Designing an antibody against an MvdC/MvdD family ATP grasp protein

The target, an MvdC/MvdD family ATP grasp protein from an unclassified Streptomyces: MDDDLVLVVTQLDDVTADLVIEELNGRGTPVVRLDPGDFPHAITMDVHADSGGLSGAIATATRLVDVTTVQSVYWRRPRPYTAPGLTGDDARWAIDQSRYGLGGVLAALPRAGYVQPSMEGP

The starting antibody Fv, numbered sequentially along each chain: VH: EVKLVESGGGLVKPGGSLKLSCAASGFTVSNYYMSWVRQTADKRLEWVASILVSGYAVYSGSVKGRFTISRDIARNILYLQMSSLRSEDTAMYYCARGTRSGPSFQYWGQGTLVTVSA VL: DVVVTQTPLSLPVSLGDQASISCRSSQSLLDSDGNNYLEWYLQKPGQSPKLLIYKASNRYSGVPDRFSGSGSGTDFTLKISRVEAEDLGVYYCFQTHSYPLTFGGGTKLEIK

Co-folded model of the target and the binder:
């Protein structure tokens, strides 16, 4: 219960991620699941970068993720970024900003070297 | 041994200010999710504020804009700066240590009493 | 805000009895990670609260096995199989699923 957390980046309908999350739960490893496709309307962030790395938090509707406590990020099948209610150049701009912002933060976090439940076992 | 000792409580008039301290030993405050939780005379518990490992702070709606949670990492102290105090802020204030990533409060101090009365 | 409601408010027991305390949440506490973010605390007379159960059913280190937590979604129960004198006090449920974090109103476990 004092371990750093694993961030699982995927859409809700992902059975492989469900199995990985179940394995992490069985080990007592803290997990947060999020879908970048919910950014920026249902995910917010207040994250800062300096020479020592990232600090700050990502918030979903229900979870608050301290980026400094993320030990690894497990990437699966996130939904694409969208811009509901915008069209044309405004929509393209908003999607690009989401990709550079949240996508950049997630890409800067440690990548998972941990076991998938069906193939790599720890 | 993990230990948390709150201090700084007292009697204050409405609209006043008070700064609470929580001296921690046996661990480093910046390595854990740290919180203030208060208990009113009717024994009701209320989460007040938390500060994450990164320093990100989060507040209950009842105190947001009036209270500030902070820490002094070098001295290993958690603070709660209270301002614009109201009678409903009267409570025993506890310092609590969560996990690294969340609020499961494994350790609590003994509390410090704050009374806001005319 | 998520409201968690405890019943009963007062639970008189004889030592050795089984006790059962209910906590109902206004919103589901079941997260997409498969966990229920609901905790139980005991505050004995004159003491600070102590963590008993986290994630609805996991006993914290050092908590006797006569304490068990169960439930999912909106309905949760804490059971004490054989009440001892050291178990007397006020029990609180606490949801950590959504900010602001919120406690139940408490259930006082006391001798008949």
């Amino acid at each position: 219960m004092d371990d750093d957390l694993v961030l699982v980046v995927t859409q809700l309908d992902d059975v492989t991620a469900d199995l990985v999350i179940e394995e992490l739960n069985g080990r007592g490893t803290p997990v947060v699941r999020l879908d970048p496709g919910d950014f920026p309307h249902a995910i917010t962030m207040d994250v800062h970068a300096d020479s020592g790395g990232l600090s700050g938090a990502i918030a979903t509707a229900t979870r608050l993720v301290d980026v400094t406590t993320v030990q690894s990020v497990y990437w699966r099948r996130p939904r694409p970024y969208t811009a509901p209610g915008l069209t044309g150049d405004d929509a393209r701009w908003a999607i690009d900003q989401s990709r550079y912002g949240l996508g950049g933060v997630l890409a800067a976090l440690p990548r998972a070297g941990y076991v998938q439940p069906s193939m790599e076992g720890p | 041994e993990v230990k948390l000792v709150e201090s700084g409580g007292g009697l204050v008039k409405p609209g006043g200010s008070l700064k609470l301290s929580c001296a921690a030993s046996g661990f480093t405050v910046s390595n854990y999710y740290m919180s203030w939780v208060r208990q009113t005379a009717d024994k009701r518990l209320e989460w007040v504020a938390s500060i994450l490992v990164s320093g990100y702070a989060v507040y209950s709606g009842s105190v947001k804009g009036r209270f500030t949670i902070s820490r002094d990492i070098a001295r290993n102290i958690l603070y709660l700066q209270m301002s614009s105090l109201r009678s409903e802020d009267t409570a025993m204030y506890y310092c609590a240590r969560g996990t690294r990533s969340g609020p499961s409060f494994q350790y609590w101090g003994q509390g410090t009493l704050v009374t806001v009365s005319a | 805000d998520v409201v968690v409601t405890q019943t009963p408010l007062s639970l008189p027991v004889s030592l050795g009895d089984q006790a059962s305390i209910s906590c109902r949440s206004s919103q589901s506490l079941l997260d997409s990670d498969g966990n229920n973010y609901l905790e139980w605390y005991l505050q004995k007379p004159g003491q600070s609260p102590k963590l008993l159960i986290y994630k609805a059913s996991n006993r914290y280190s050092g908590v006797p096995d006569r304490f068990s937590g169960s439930g999912s979604g909106t309905d949760f129960t804490l059971k004490i199989s054989r009440v001892e004198a050291e178990d007397l006090g006020v029990y609180y449920c606490f949801q950590t699923h959504s900010y602001p974090l919120t406690f139940g109103g408490g259930t006082k476990l006391e001798i008949k």

Every structure and outcome here comes from computer prediction, not experiment.

Problem: Heavy Arg100 touches target Asp2 and forms a salt bridge with Asp4, while light Ser32 grazes target Leu12, Ile21 and Arg33. Say we put glutamine in place of Arg100 and tryptophan in place of Ser32. Is the prediction a gain, a loss or no real change in binding?

Solution: A large loss. The complex cannot be modelled reliably, so the new contacts are unknown. Losing the charge or adding the bulk could be responsible.

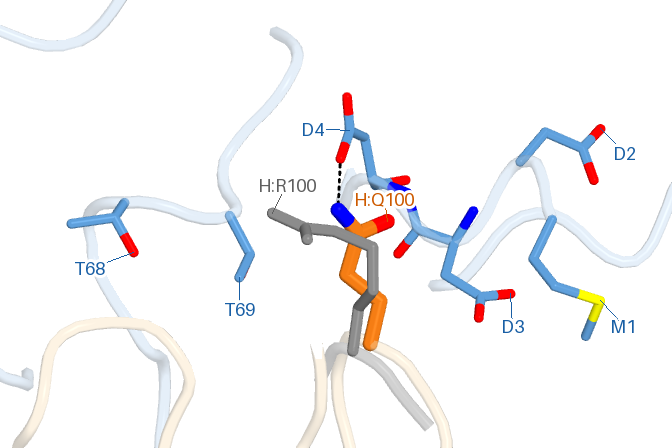
Glutamine (orange) in place of heavy Arg100 (gray), with target residues including Asp2 and Asp4 in blue. Throughout, dashed lines are the polar contacts of just the one model drawn; only those that persist from model to model count as bonds in the text.

Problem: Light Gly34, in CDR-L1, makes no consistent target contact. Is the variant with phenylalanine in its place predicted to bind better?

Solution: Yes, and it becomes the best design so far. The ring lies against Asp18, Ile21 and Glu22 on a target helix, probably covering nonpolar surface that glycine leaves bare. Light Ser32 also settles against target Arg33.

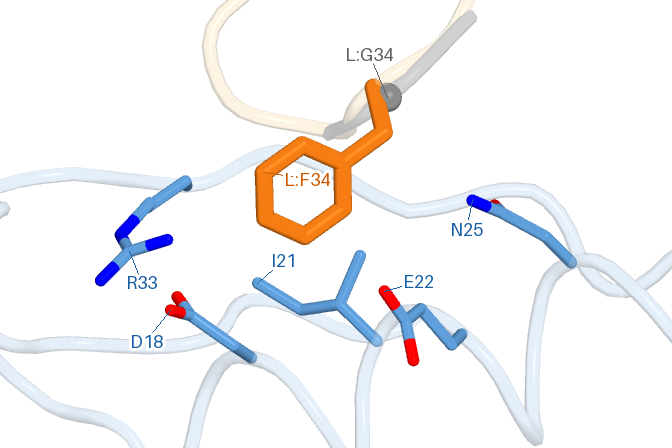
Phenylalanine in place of light Gly34, with target Asp18, Ile21 and Glu22.

Problem: Heavy Tyr56 rests on target Asp46, Ala57 and Leu64, and light Ser32 on target Arg33. If you tried tryptophan in place of Tyr56 and threonine in place of Ser32, what would you expect for binding?

Solution: Essentially no predicted change. Tryptophan keeps the same partners and threonine adds target Leu12, so both sites seem to tolerate a little more bulk.

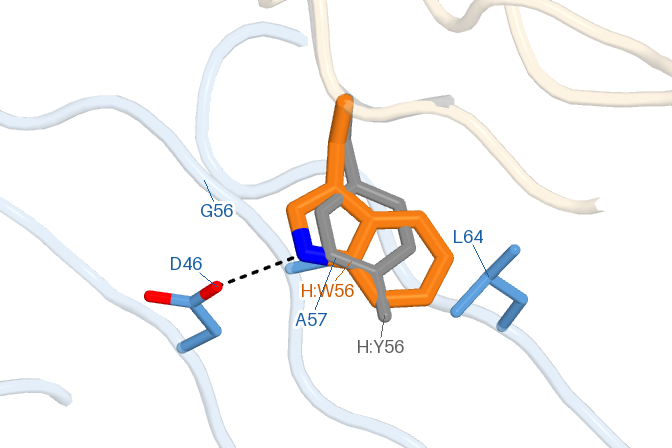
Tryptophan in place of heavy Tyr56, with target Asp46, Ala57 and Leu64.

Problem: Light Asp31 hydrogen-bonds to target Thr62 and forms a salt bridge with Arg63, while light Phe34 covers the helix. Is modelled complex formation favoured or disfavoured by glutamate in place of Asp31 and glycine in place of Phe34?

Solution: Neither. The helix contact disappears, as do the salt bridges from light positions 31 and 33 to target Arg63 and its hydrogen bond with light Tyr37. New backbone hydrogen bonds between that arginine and light Thr96 and His97 may compensate.

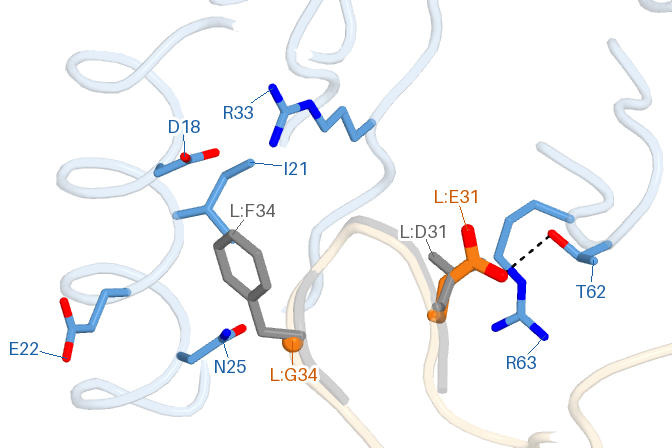
Glutamate in place of light Asp31 and glycine in place of light Phe34, with target Ile21, Thr62 and Arg63.

Problem: Light Ser32 touches target Arg33, and light Phe34 the helix. Say we put glycine in place of both. Does predicted binding rise, fall or hold?

Solution: It falls. Gly32 makes a backbone hydrogen bond to target Arg33, but Gly34 loses the helix. Lost packing and a floppier loop are plausible causes.

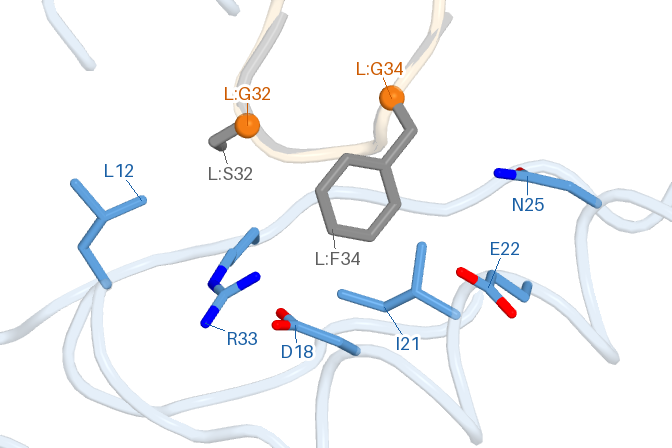
Glycines in place of light Ser32 and Phe34, with target Ile21 and Arg33.

Problem: Heavy Ser101, in CDR-H3, touches target Leu5, and light His97, in CDR-L3, touches target Thr62. Is the variant with threonine in place of Ser101 and tyrosine in place of His97 predicted to bind better?

Solution: Yes, and both mutations join the best design so far. Thr101 reaches target Asp4 as well as Leu5, while Tyr97 keeps Thr62 and adds a backbone hydrogen bond to Arg63. These additions may outweigh losses elsewhere, including heavy Arg97's salt bridge to target Asp2, but neither mutation can be credited alone.

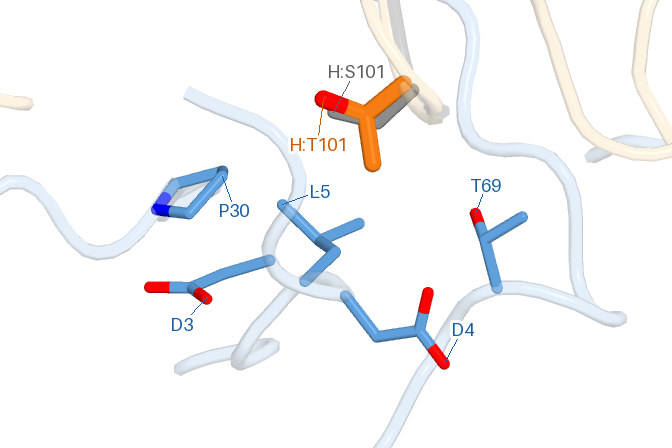
Threonine in place of heavy Ser101, with target Asp4 and Leu5.

Problem: Light Tyr60 touches target Met1, and light Thr96 makes a backbone hydrogen bond to target Arg63. With tryptophan in place of Tyr60 and glutamate in place of Thr96, what would you anticipate?

Solution: Essentially no change in predicted binding. Glu96 keeps the bond and adds a salt bridge to target Arg63, while Trp60 loses Met1. The effects may cancel, or both may be small.

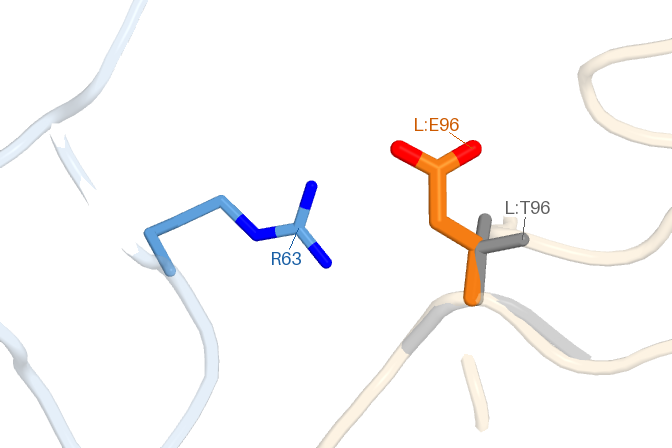
Glutamate in place of light Thr96, with target Arg63.

Problem: Light Phe34 lies against target Asp18, Ile21 and Glu22. Is the modelled complex favoured or disfavoured by tyrosine in its place?

Solution: Neither, so phenylalanine stays. Tyrosine touches and hydrogen-bonds to target Asp18, perhaps making up for the packing it loses on Ile21 and Glu22.

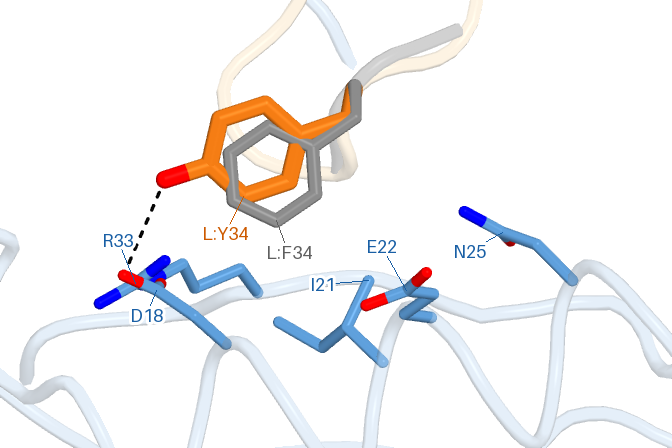
Tyrosine in place of light Phe34, with target Asp18, Ile21 and Glu22.

Problem: Say we put glutamate in place of light Phe34, against that same helix. Is a gain, a loss or no real change predicted?

Solution: A loss. Glutamate only brushes target Asn25. The ring's packing is gone, and a negative charge probably sits poorly near target Asp18 and Glu22.

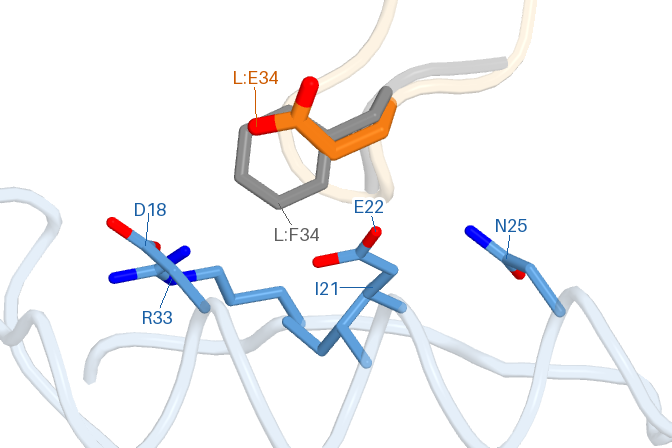
Glutamate in place of light Phe34, with target Asp18, Glu22 and Asn25.

Problem: Is the variant with uncharged asparagine in place of the helix-contacting light Phe34 predicted to bind better?

Solution: No, worse. It too merely skims target Asn25. Since a neutral side chain also suffers, lost ring packing is a likelier shared cause than charge repulsion.

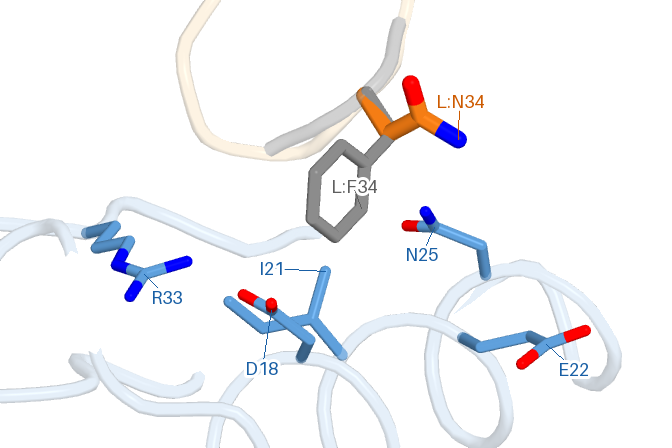
Asparagine in place of light Phe34, with target Ile21 and Asn25.

Problem: Light Asp31 bonds to target Thr62 and Arg63, and light Ser32 touches target Arg33. If you tried glutamate in place of Asp31 and proline in place of Ser32, what would you expect?

Solution: About the same predicted binding. Glu31 preserves the hydrogen bond and salt bridge. Pro32 rests on target Leu12 and Arg33, with a backbone hydrogen bond to the latter, yet the added contacts bring no clear benefit.

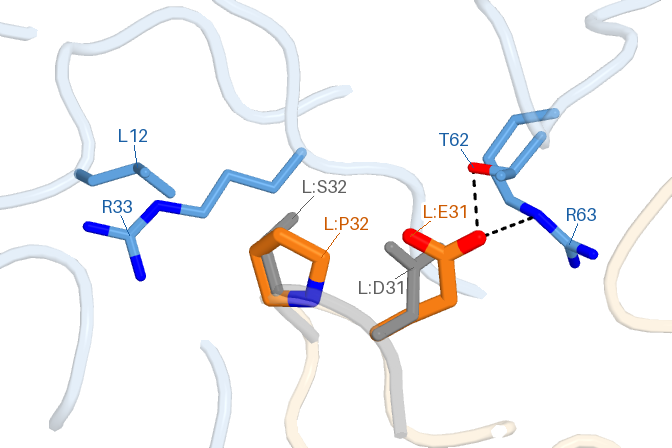
Glutamate in place of light Asp31 and proline in place of light Ser32, with target Leu12, Arg33, Thr62 and Arg63.

Problem: Heavy Ser54, in CDR-H2, hydrogen-bonds to target Asp66 and touches Thr68, while heavy Ser104 grazes target Met1. Is the modelled complex favoured or disfavoured by aspartate in place of Ser54 and glycine in place of Ser104?

Solution: Disfavoured. Asp54 gains a hydrogen bond to target Gly56's backbone, but keeps only the backbone bond to Asp66 and brings a like charge beside it. Repulsion is plausible, though Gly104, still grazing target Met1, could contribute by loosening its loop.

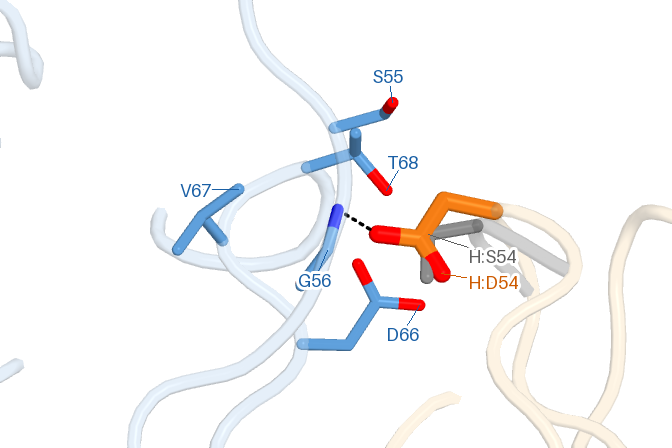
Aspartate in place of heavy Ser54, with target Gly56, Asp66 and Thr68.

Problem: Light Tyr97 rests on target Thr62 and makes a backbone hydrogen bond to Arg63. Say we put threonine in its place. Is the prediction a gain, a loss or no real change?

Solution: No real change, although threonine makes only glancing contact with target Ala61, Thr62 and Arg63. The ring seems dispensable, hinting that heavy Thr101 mattered more in their joint trial.

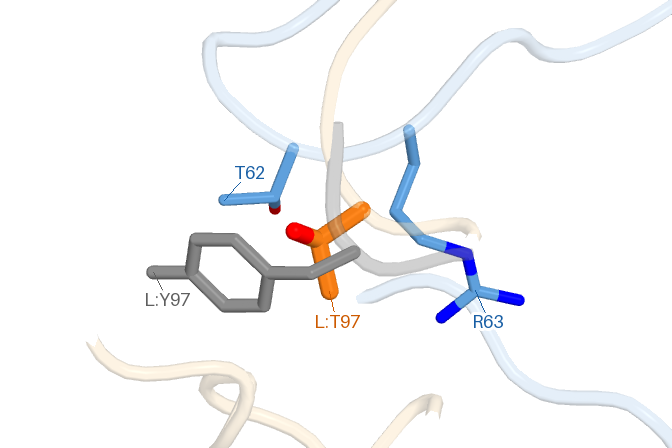
Threonine in place of light Tyr97, with target Thr62 and Arg63.

Problem: Heavy Arg97 grazes target Asp2, and heavy Thr101 touches target Asp4 and Leu5. Is the variant with proline in place of Arg97 and isoleucine in place of Thr101 predicted to bind better?

Solution: No, far worse. Pro97 has no lasting contact, Ile101 moves to target Pro30, and heavy Arg100's salt bridge switches from target Asp4 to Asp2. Either mutation may have displaced CDR-H3.

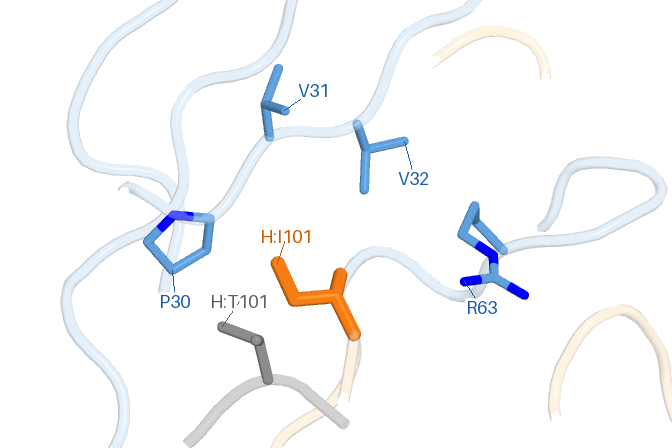
Isoleucine in place of heavy Thr101, with target Pro30 and Val31 and the old binder laid onto the new pose.

Problem: Light Phe34 covers the helix, and light Tyr97 meets target Thr62 and Arg63. With glycine in place of Phe34 and phenylalanine in place of Tyr97, what would you anticipate?

Solution: A decline in predicted binding. Gly34 loses the helix, and Phe97 keeps target Thr62 but drops the bond to Arg63. Since position 97 tolerates threonine, the missing ring at 34 is the likelier cause.

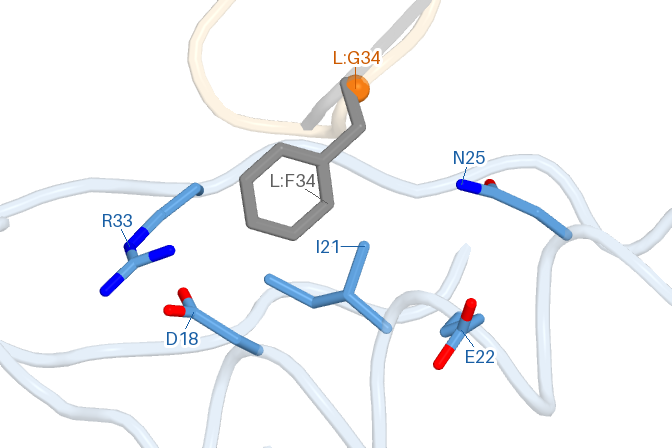
Glycine in place of light Phe34, with target Asp18, Ile21 and Glu22.

The best design overall carries light Phe34, light Tyr97 and heavy Thr101. It is predicted to bind far better than the start, with moderate confidence in the modelled interface.

Its sequence: VH: EVKLVESGGGLVKPGGSLKLSCAASGFTVSNYYMSWVRQTADKRLEWVASILVSGYAVYSGSVKGRFTISRDIARNILYLQMSSLRSEDTAMYYCARGTRTGPSFQYWGQGTLVTVSA VL: DVVVTQTPLSLPVSLGDQASISCRSSQSLLDSDFNNYLEWYLQKPGQSPKLLIYKASNRYSGVPDRFSGSGSGTDFTLKISRVEAEDLGVYYCFQTYSYPLTFGGGTKLEIK

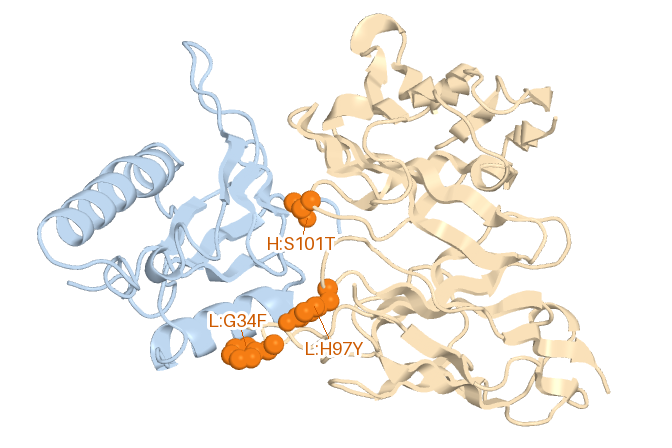
The final complex, with the target pale blue, the binder pale orange and the changed side chains as orange spheres.

The predictions most clearly favour an aromatic ring, phenylalanine or tyrosine, at light 34 against the target helix bearing Asp18, Ile21 and Glu22. Glutamate and asparagine do worse there, as does glycine in most pairings. Less certainly, since these were changed in pairs, they favour heavy Arg100 and Thr101 against target Asp2, Asp4 and Leu5, and a neutral hydrogen-bonding residue at heavy 54 beside target Asp66.

The modelled interface also rests on an aromatic at heavy 56 against target Leu64 and an acid at light 31 near target Thr62 and Arg63. Light 97 accepts tyrosine or threonine, and light 32 serine, threonine or proline. The predictions argue against an acid at heavy 54 and against mutations likely to reshape CDR-H3 or remove its positive charge.